# Designing a minibinder for a Gins51 C-terminal domain-containing protein

The target is a Gins51 C-terminal domain-containing protein from Candidatus Bathyarchaeota.

Target sequence: MYTKLYNAWQNEEEHEEIQSLPENFYQEVASYLKKLTTEIKSLDGKSLKAKLKNQELKNIQLLLQTLIQKRFQKIVETLFKRNATINQANLTREEKVLYNQLKQVKEKLDSLVTRVLEGTVPEYSLEKEPKNVILRFLQETPALVGVDLKTYGPFKAEDIVSIPLGNIESLIKRGIVKKVNI

Starting binder: MTIEEKEEILEEAFEAYQSLVERMEEDGGITGLSFHAQHYLNEAFQIMLDMVDDIEEMAEEEEQ

In silico complex, binder last:
Amino acid sequence: MYTKLYNAWQNEEEHEEIQSLPENFYQEVASYLKKLTTEIKSLDGKSLKAKLKNQELKNIQLLLQTLIQKRFQKIVETLFKRNATINQANLTREEKVLYNQLKQVKEKLDSLVTRVLEGTVPEYSLEKEPKNVILRFLQETPALVGVDLKTYGPFKAEDIVSIPLGNIESLIKRGIVKKVNI
Amino acid sequence: MTIEEKEEILEEAFEAYQSLVERMEEDGGITGLSFHAQHYLNEAFQIMLDMVDDIEEMAEEEEQ
Repeated sequence: MYTKLYNAWQNEEEHEEIQSLPENFYQEVASYLKKLTTEIKSLDGKSLKAKLKNQELKNIQLLLQTLIQKRFQKIVETLFKRNATINQANLTREEKVLYNQLKQVKEKLDSLVTRVLEGTVPEYSLEKEPKNVILRFLQETPALVGVDLKTYGPFKAEDIVSIPLGNIESLIKRGIVKKVNI
Repeated sequence: MTIEEKEEILEEAFEAYQSLVERMEEDGGITGLSFHAQHYLNEAFQIMLDMVDDIEEMAEEEEQ
């Protein structure tokens, strides 16, 4: 296992492009690390073998961390900087999942850029909802048309309603309605 | 070469290796080294792992 991981790390460091790894490569390393950790617990901690196995564990952890980080950097650079795709046959099972998630993020980013450049980002009009006014009717009033072109009413004296009615000042002056302020 | 002789050589090599690694940890660790320096250290450690396997094989042969 140590030689296999070391060769993978060396090959990844020597080349700019992402190198091919077996699909189950990280699973094999993880299995070996578990076996190695169990073996170390069964050894006399002062023995030469225990010392060497502990050093092997440290070296594998460092090589693995460096290898994963380097390959991740290459995946990101290929996808975002070079706008290229990766042959998924070169990726481990775990890296394929990560790569597909990164592709989805890239697609959303590209879509956002396109929409902004075209001026098609929707402006949500929550701020532009018709303003309702709260009115108390002072007399019986036939149906009225709101600014939304919908019909409201008819109303009876002392009806209190919230409706999107325009030009209410005339109605107030005529004594038909009174504006309710809360 | 006897098992005991190989074990002495392995112990001396490993102690020298550890002294070098400990000094490098003060200076940023193994990954902070040039590619060539990391290559030689990994090769040296691989040789030591191979010696462990050789010693174990020799010990098994003596039990037969």

All structures and binding effects described here are computed, not measured.

## The loop and the middle of helix 2

The first variant is E11A/I30G/T31G. Binder E11, in helix 1, rests on target L48; loop residues I30 and T31 graze target L62, and T31 also brushes T66. Predicted binding is essentially unchanged, so the starting design remains the incumbent, the best so far and the basis for the next variant. Alanine still reaches L48, while the glycines make no lasting contact. The original side chains probably contribute little.

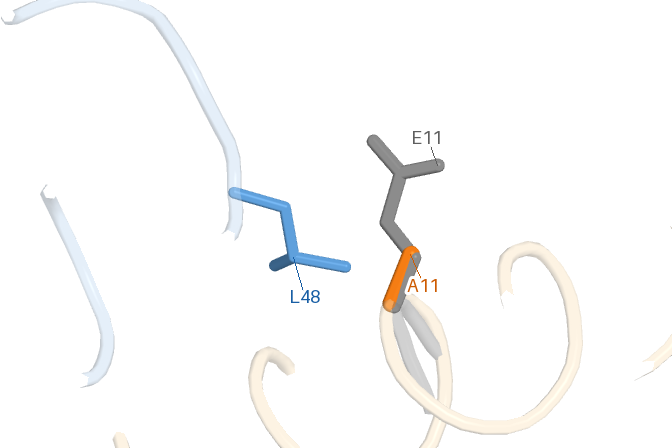
E11A beside target L48, with the old side chain gray, the new one orange and target residues blue. Each close-up shows one of several predicted models, with close polar atoms joined by dashes; the description keeps to bonds found in a majority of the models.

N42H alters a helix 2 residue that hydrogen-bonds to target Y2 and lies against Y6. It outperforms the incumbent in silico and is carried forward. Histidine retains both interactions and adds packing on target W9 and L63, while binder E43 settles against Y6. A flat, polar ring likely fills this aromatic site better than a small amide.

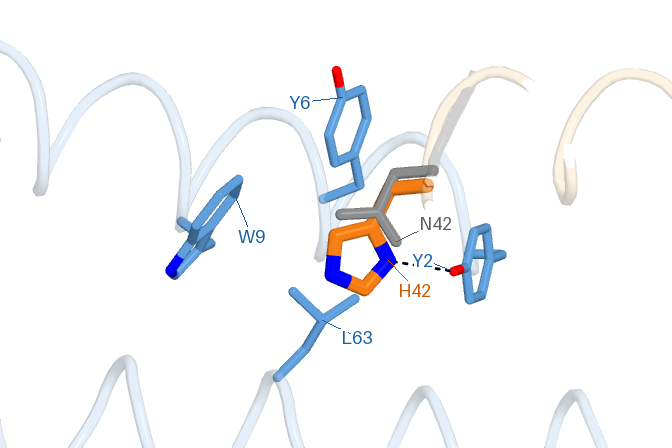
N42H with target Y2, Y6, W9 and L63.

One turn away, H39K replaces a histidine that touches and hydrogen-bonds to target Y6. The swap is predicted to boost binding and joins the incumbent. Lysine lies along target W9 and Q10 and forms a salt bridge with E14. Binder E43 now hydrogen-bonds to Y6, although binder Q46 loses a bond to the target's T3 backbone. Lysine's reach and positive charge plausibly suit this acidic edge.

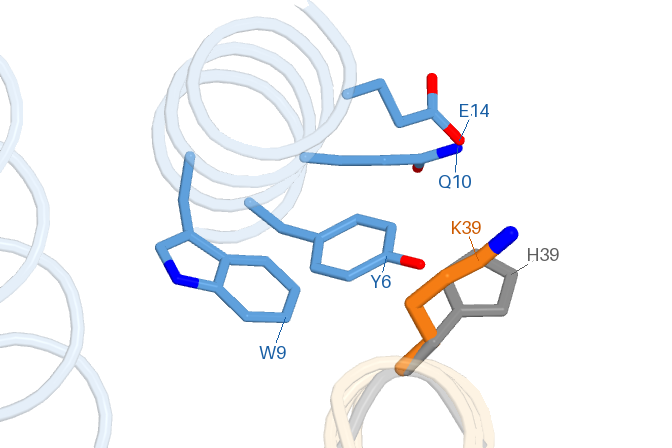
H39K with target Y6, W9, Q10 and E14.

## The leucine patch and its neighbors

L10F enlarges a helix 1 residue seated on target L48 and L52. By the model, this variant is less likely to bind. Phenylalanine touches the same leucines, but binder E56 stops packing on target K49. The rigid ring may fit poorly enough to disturb its surroundings.

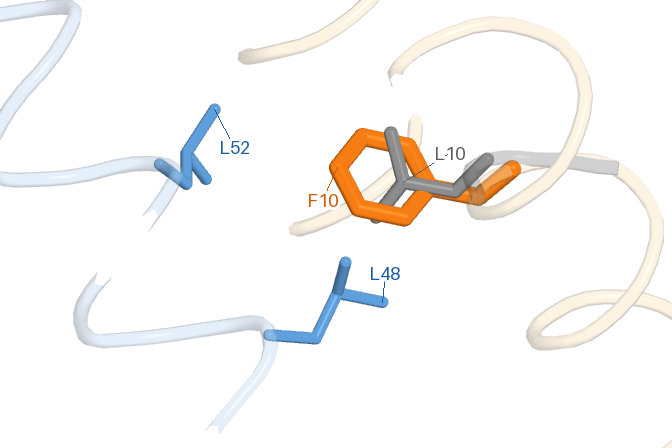
L10F against target L48 and L52.

K39Q/H42M/Q46F changes successive turns of helix 2. Binder K39 pairs with target E14, H42 sits among Y2, Y6, W9 and L63, and Q46 touches Y2 and Y6 while hydrogen-bonding to T3. Predicted binding is reduced. Q39 keeps only target W9, M42 leaves W9 and reaches N59 and L62, and F46 packs on T3 without bonding to it. Lost polar interactions could be responsible, but no single swap can be blamed.

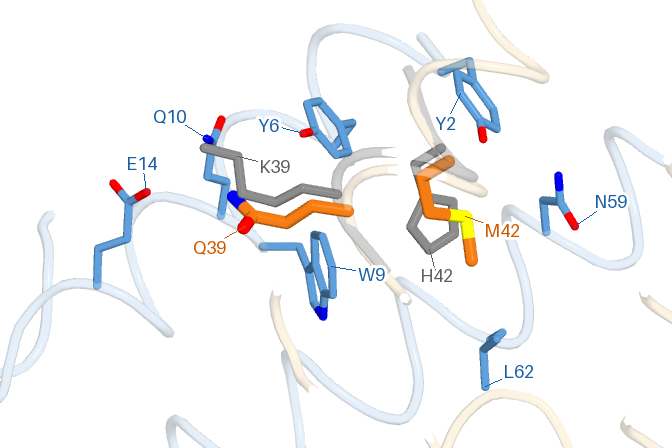
H42M and K39Q with target Y2, Y6, W9, Q10, E14, N59 and L62.

In E11M/F14D/Q46Y, the outgoing residues are E11 on target L48, F14 across target K51, L52 and Q55, and Q46 beside target Y2, T3 and Y6. The combination is predicted to be severely damaging. M11 loses steady contact and Y46 only skims Y2. D14 touches L48 and forms a salt bridge with K51, but leaves L52 and Q55. The new charge pair apparently cannot make up for the packing lost on both helices.

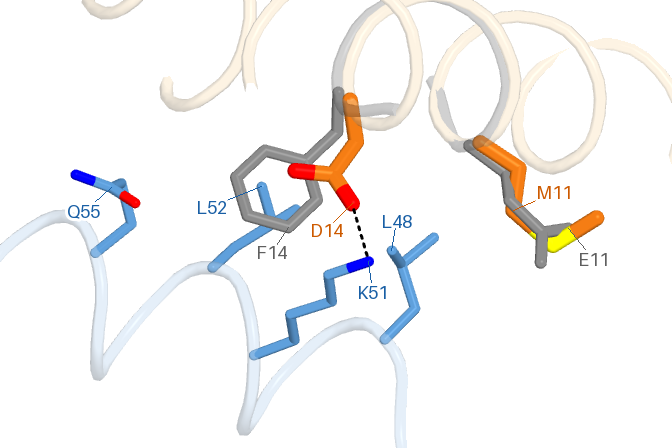
F14D and E11M with target L48, K51, L52 and Q55.

E56L replaces the binder glutamate, late in helix 2, that leans on target K49 and forms a salt bridge with it. This variant underperforms in silico. Leucine finds no stable partner, suggesting that the charge is what makes this position useful.

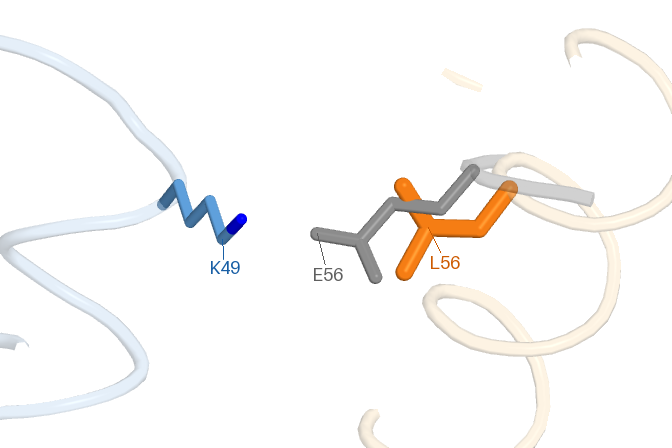
Binder swap E56L beside target K49.

F14L/I30V/E56A shortens the binder side chains facing target K51, L52 and Q55, target L62, and target K49, respectively. Together the swaps are predicted to diminish binding. L14 and V30 keep their partners, but A56 lets go of K49, and binder F45 slips off target L52. A new salt bridge from binder E11 to target K51 evidently does not compensate. The result fits that of E56L, though the other swaps may contribute.

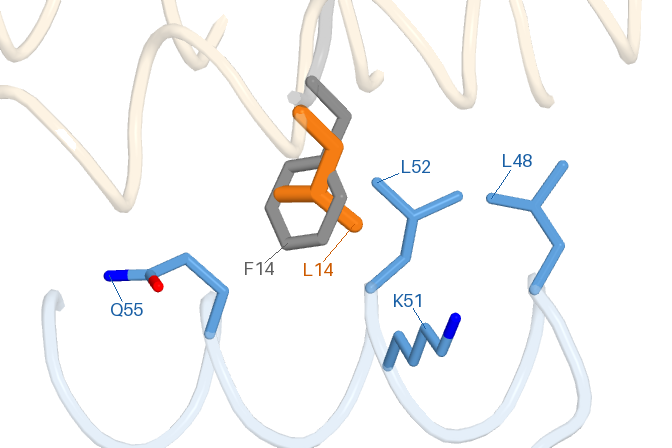
F14L with target L48, K51, L52 and Q55.

## Around the loop and the start of helix 2

K39P puts proline in place of the lysine spanning target W9, Q10 and E14. The model rates it less likely to bind. Proline only brushes target Y6 and Q10, and the binder shifts, pulling I30 and T31 off target L62 and F35 off target W9. Besides lacking charge, proline cannot donate a backbone hydrogen bond and may distort the helix.

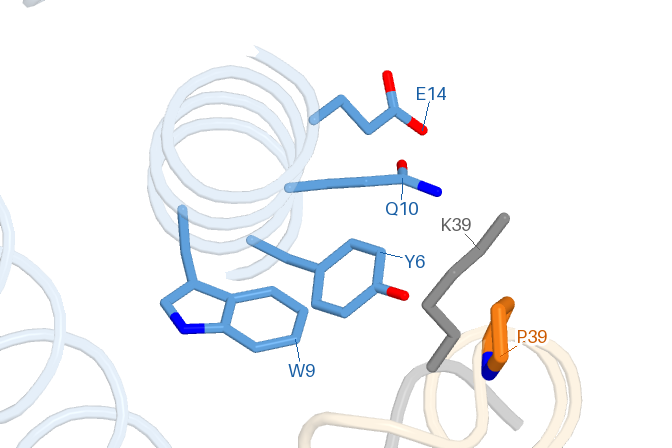
K39P with target Y6, W9, Q10 and E14.

In the loop, I30Y swaps an isoleucine that now rests on target L62. It is predicted to be tolerated, with no clear gain, and is not adopted. Tyrosine keeps that contact while binder T31 loses it. Given the earlier glycine variant, side-chain size seems to matter little here.

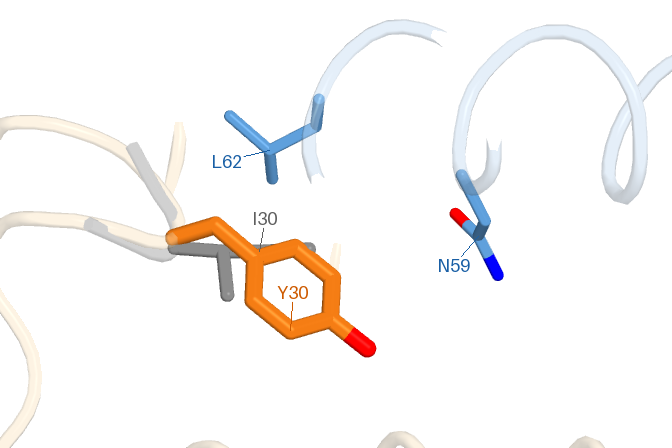
I30Y near target N59 and L62.

F35Q exchanges the helix 2 ring that covers target W9, Q10, E13 and E14 for an amide. Predicted binding falls. Glutamine reaches only E13, and binder K39 also loses its hold on W9. A broad ring probably works well because it can cover both the tryptophan and the nonpolar stems of nearby polar residues.

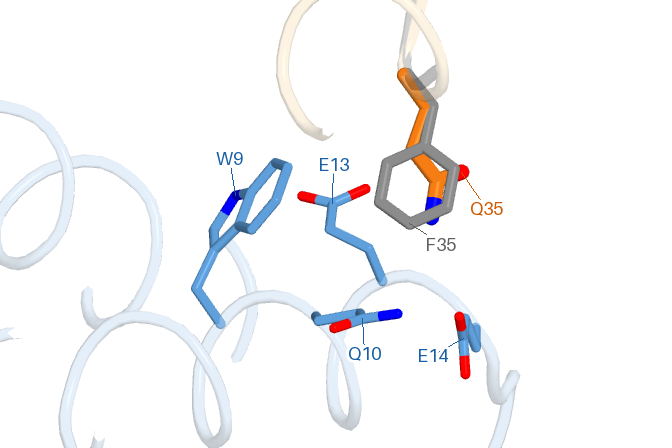
F35Q with target W9, Q10, E13 and E14.

## Where the helices meet the target's tyrosines and leucines

E11T/F14Y/L49M involves E11 on target L48, F14 on target K51, L52 and Q55, and helix 2 residue L49 on target Y2 and E56. The set underperforms the incumbent in silico. T11 makes only glancing contact, Y14 trades Q55 for L48, and M49 leaves its partners for target K53. Even conservative swaps can redirect packing, though their separate effects are unknown here.

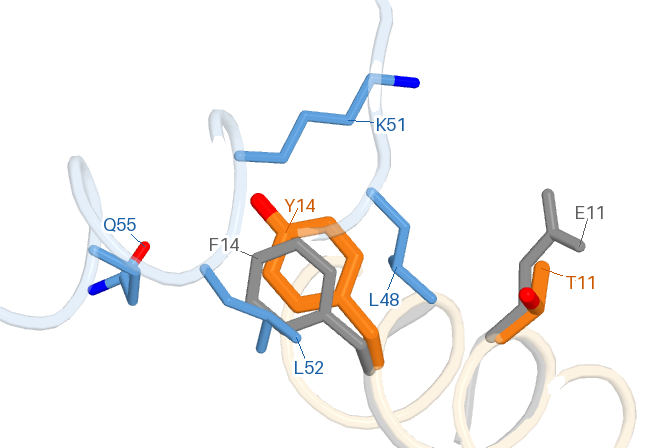
F14Y and E11T with target L48, K51, L52 and Q55.

E43D shortens the binder glutamate that touches and hydrogen-bonds to target Y6. It is predicted to be damaging. Aspartate preserves both interactions, although binder Q46 loses its packing on Y6. The contacts explain little; aspartate's weaker preference for helices may play a part.

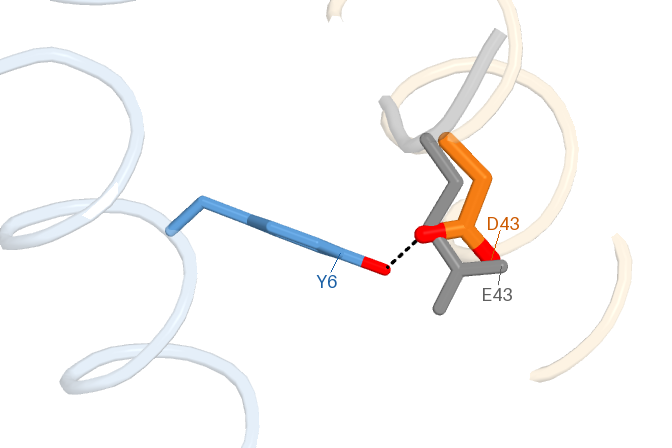
E43D beside target Y6.

Next comes S19A/Q46I/V52L. Binder S19, in helix 1, has no steady target contact; Q46 touches target Y2 and Y6 and bonds to T3; V52, in helix 2, meets target L52. Predicted binding is improved, and this variant becomes the incumbent. I46 packs on both tyrosines without the T3 bond, and the binder's new L52 adds target K49 while keeping target L52. A19 stays out of contact but may steady its helix. Better nonpolar packing is a plausible reason, although the credit cannot be divided.

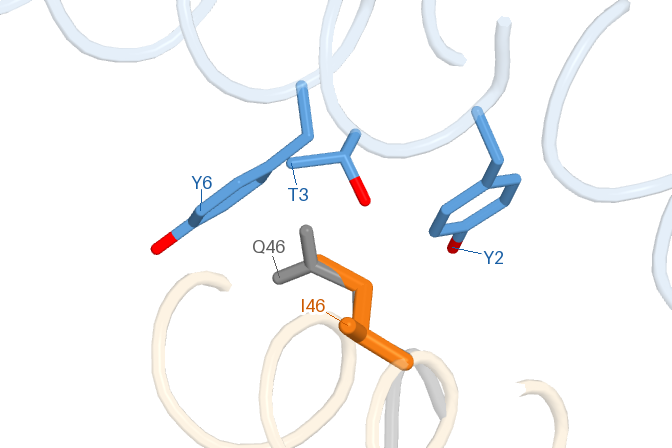
Q46I with target Y2, T3 and Y6.

E11F/Q18R/F45L changes E11 on target L48, Q18 at the fringe of target Q55, and F45, which lies against target Y2, L52, Q55 and E56. Predicted binding stays about level, and the incumbent stands. F11 remains on L48, while R18 sits near the like charge of target K51. L45 keeps Y2 and Q55, giving up L52 and E56 for N59, and binder H42 gains packing on Y2 and N59. Gains and losses may cancel.

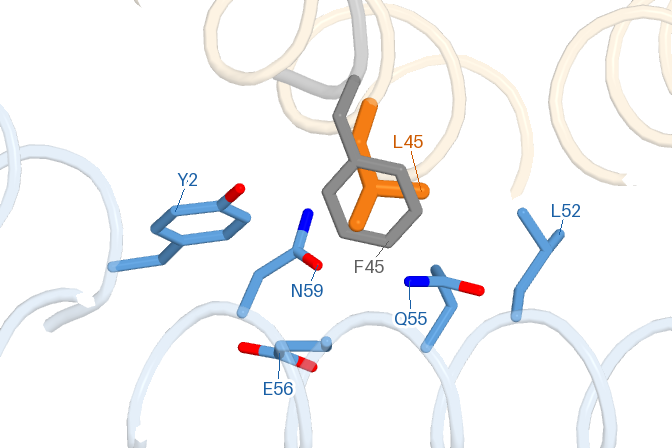
F45L with target Y2, L52, Q55, E56 and N59.

Y17S/Q38L/F45H alters that same phenylalanine along with binder Y17, which rests on target Q55 and hydrogen-bonds to N59, and binder Q38, which touches target W9. This variant is far less likely to bind, by the model. S17 loses contact, L38 moves to target Y2, and H45 keeps only target L52. The whole binder repositions, lifting L10 off the target's leucines. Shrinking one central ring while making another polar may remove too much support.

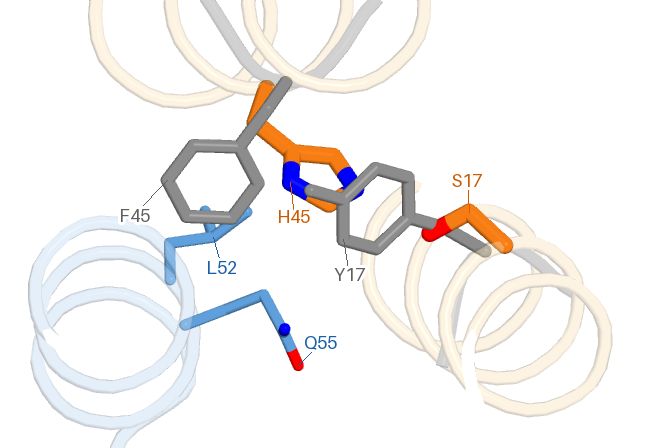
F45H and Y17S with target L52 and Q55, the old binder superimposed on the new pose.

L10E/I46L/L49T changes L10 on target L48 and L52, I46 on target Y2 and Y6, and L49 on target Y2 and E56. The swaps are predicted to diminish binding sharply. The model cannot place this binder reliably, so no new contacts can be read. A charge against the leucines and a small polar residue beside Y2 are reasonable suspects, but neither is tested alone.

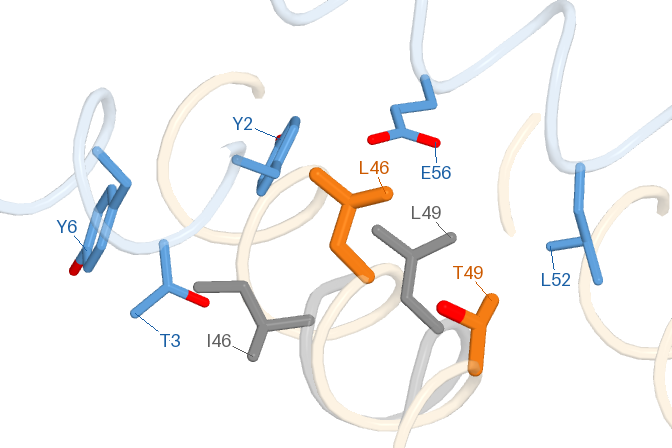
L49T and I46L with target Y2, T3, Y6, L52 and E56, the variant superimposed on the earlier design's pose.

F14S removes the helix 1 ring lying across target K51, L52 and Q55. Predicted binding is reduced. Serine only grazes target L48 and L52, probably leaving this surface poorly covered. Every variant that replaces F14 underperforms in silico, and this one isolates the position.

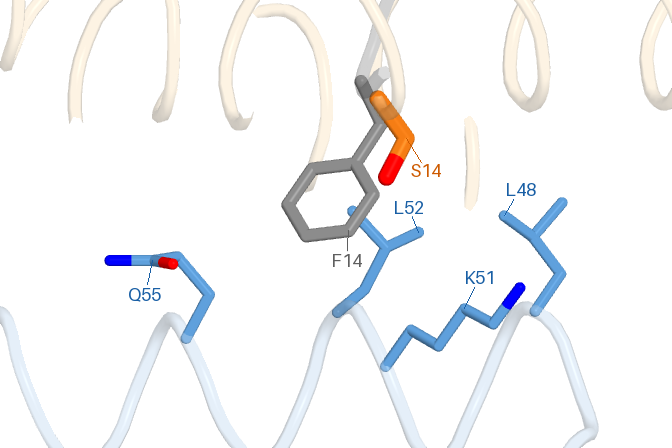
F14S with target L48, K51, L52 and Q55.

## The assembled interface

The best design carries S19A/H39K/N42H/Q46I/V52L. It far outperforms the starting binder in silico, and its interface is predicted with confidence.

Final binder: MTIEEKEEILEEAFEAYQALVERMEEDGGITGLSFHAQKYLHEAFIIMLDMLDDIEEMAEEEEQ

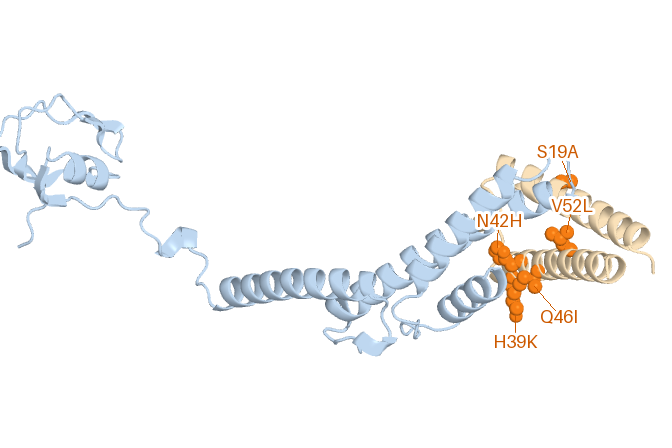
The final complex, with the target pale blue, the binder pale orange and side chains that differ from the start as orange spheres.

Around the target's Y2, Y6 and W9, the predictions favor phenylalanine at binder position 35, a hydrogen-bonding histidine at 42, and glutamate over aspartate at 43. They also favor lysine at 39, although in the final model it packs on target Y6 and Q10 without the earlier salt bridge.

Along the target's stretch from L48 to N59, they favor leucine at binder position 10, phenylalanine at 14, and glutamate at 56 to pair with target K49. Evidence from combined swaps also supports binder Y17, a sizable hydrophobic residue at 45, and I46, L49 and L52. Binder positions 11, 30 and 31 appear permissive.

The predictions argue against proline at binder position 39, extra bulk at 10, small or polar replacements for the rings at 14 and 35, and loss of the negative charge at 56. Overall, they favor closely fitted nonpolar side chains over the target's aromatic and leucine patches, with complementary charges at the edges.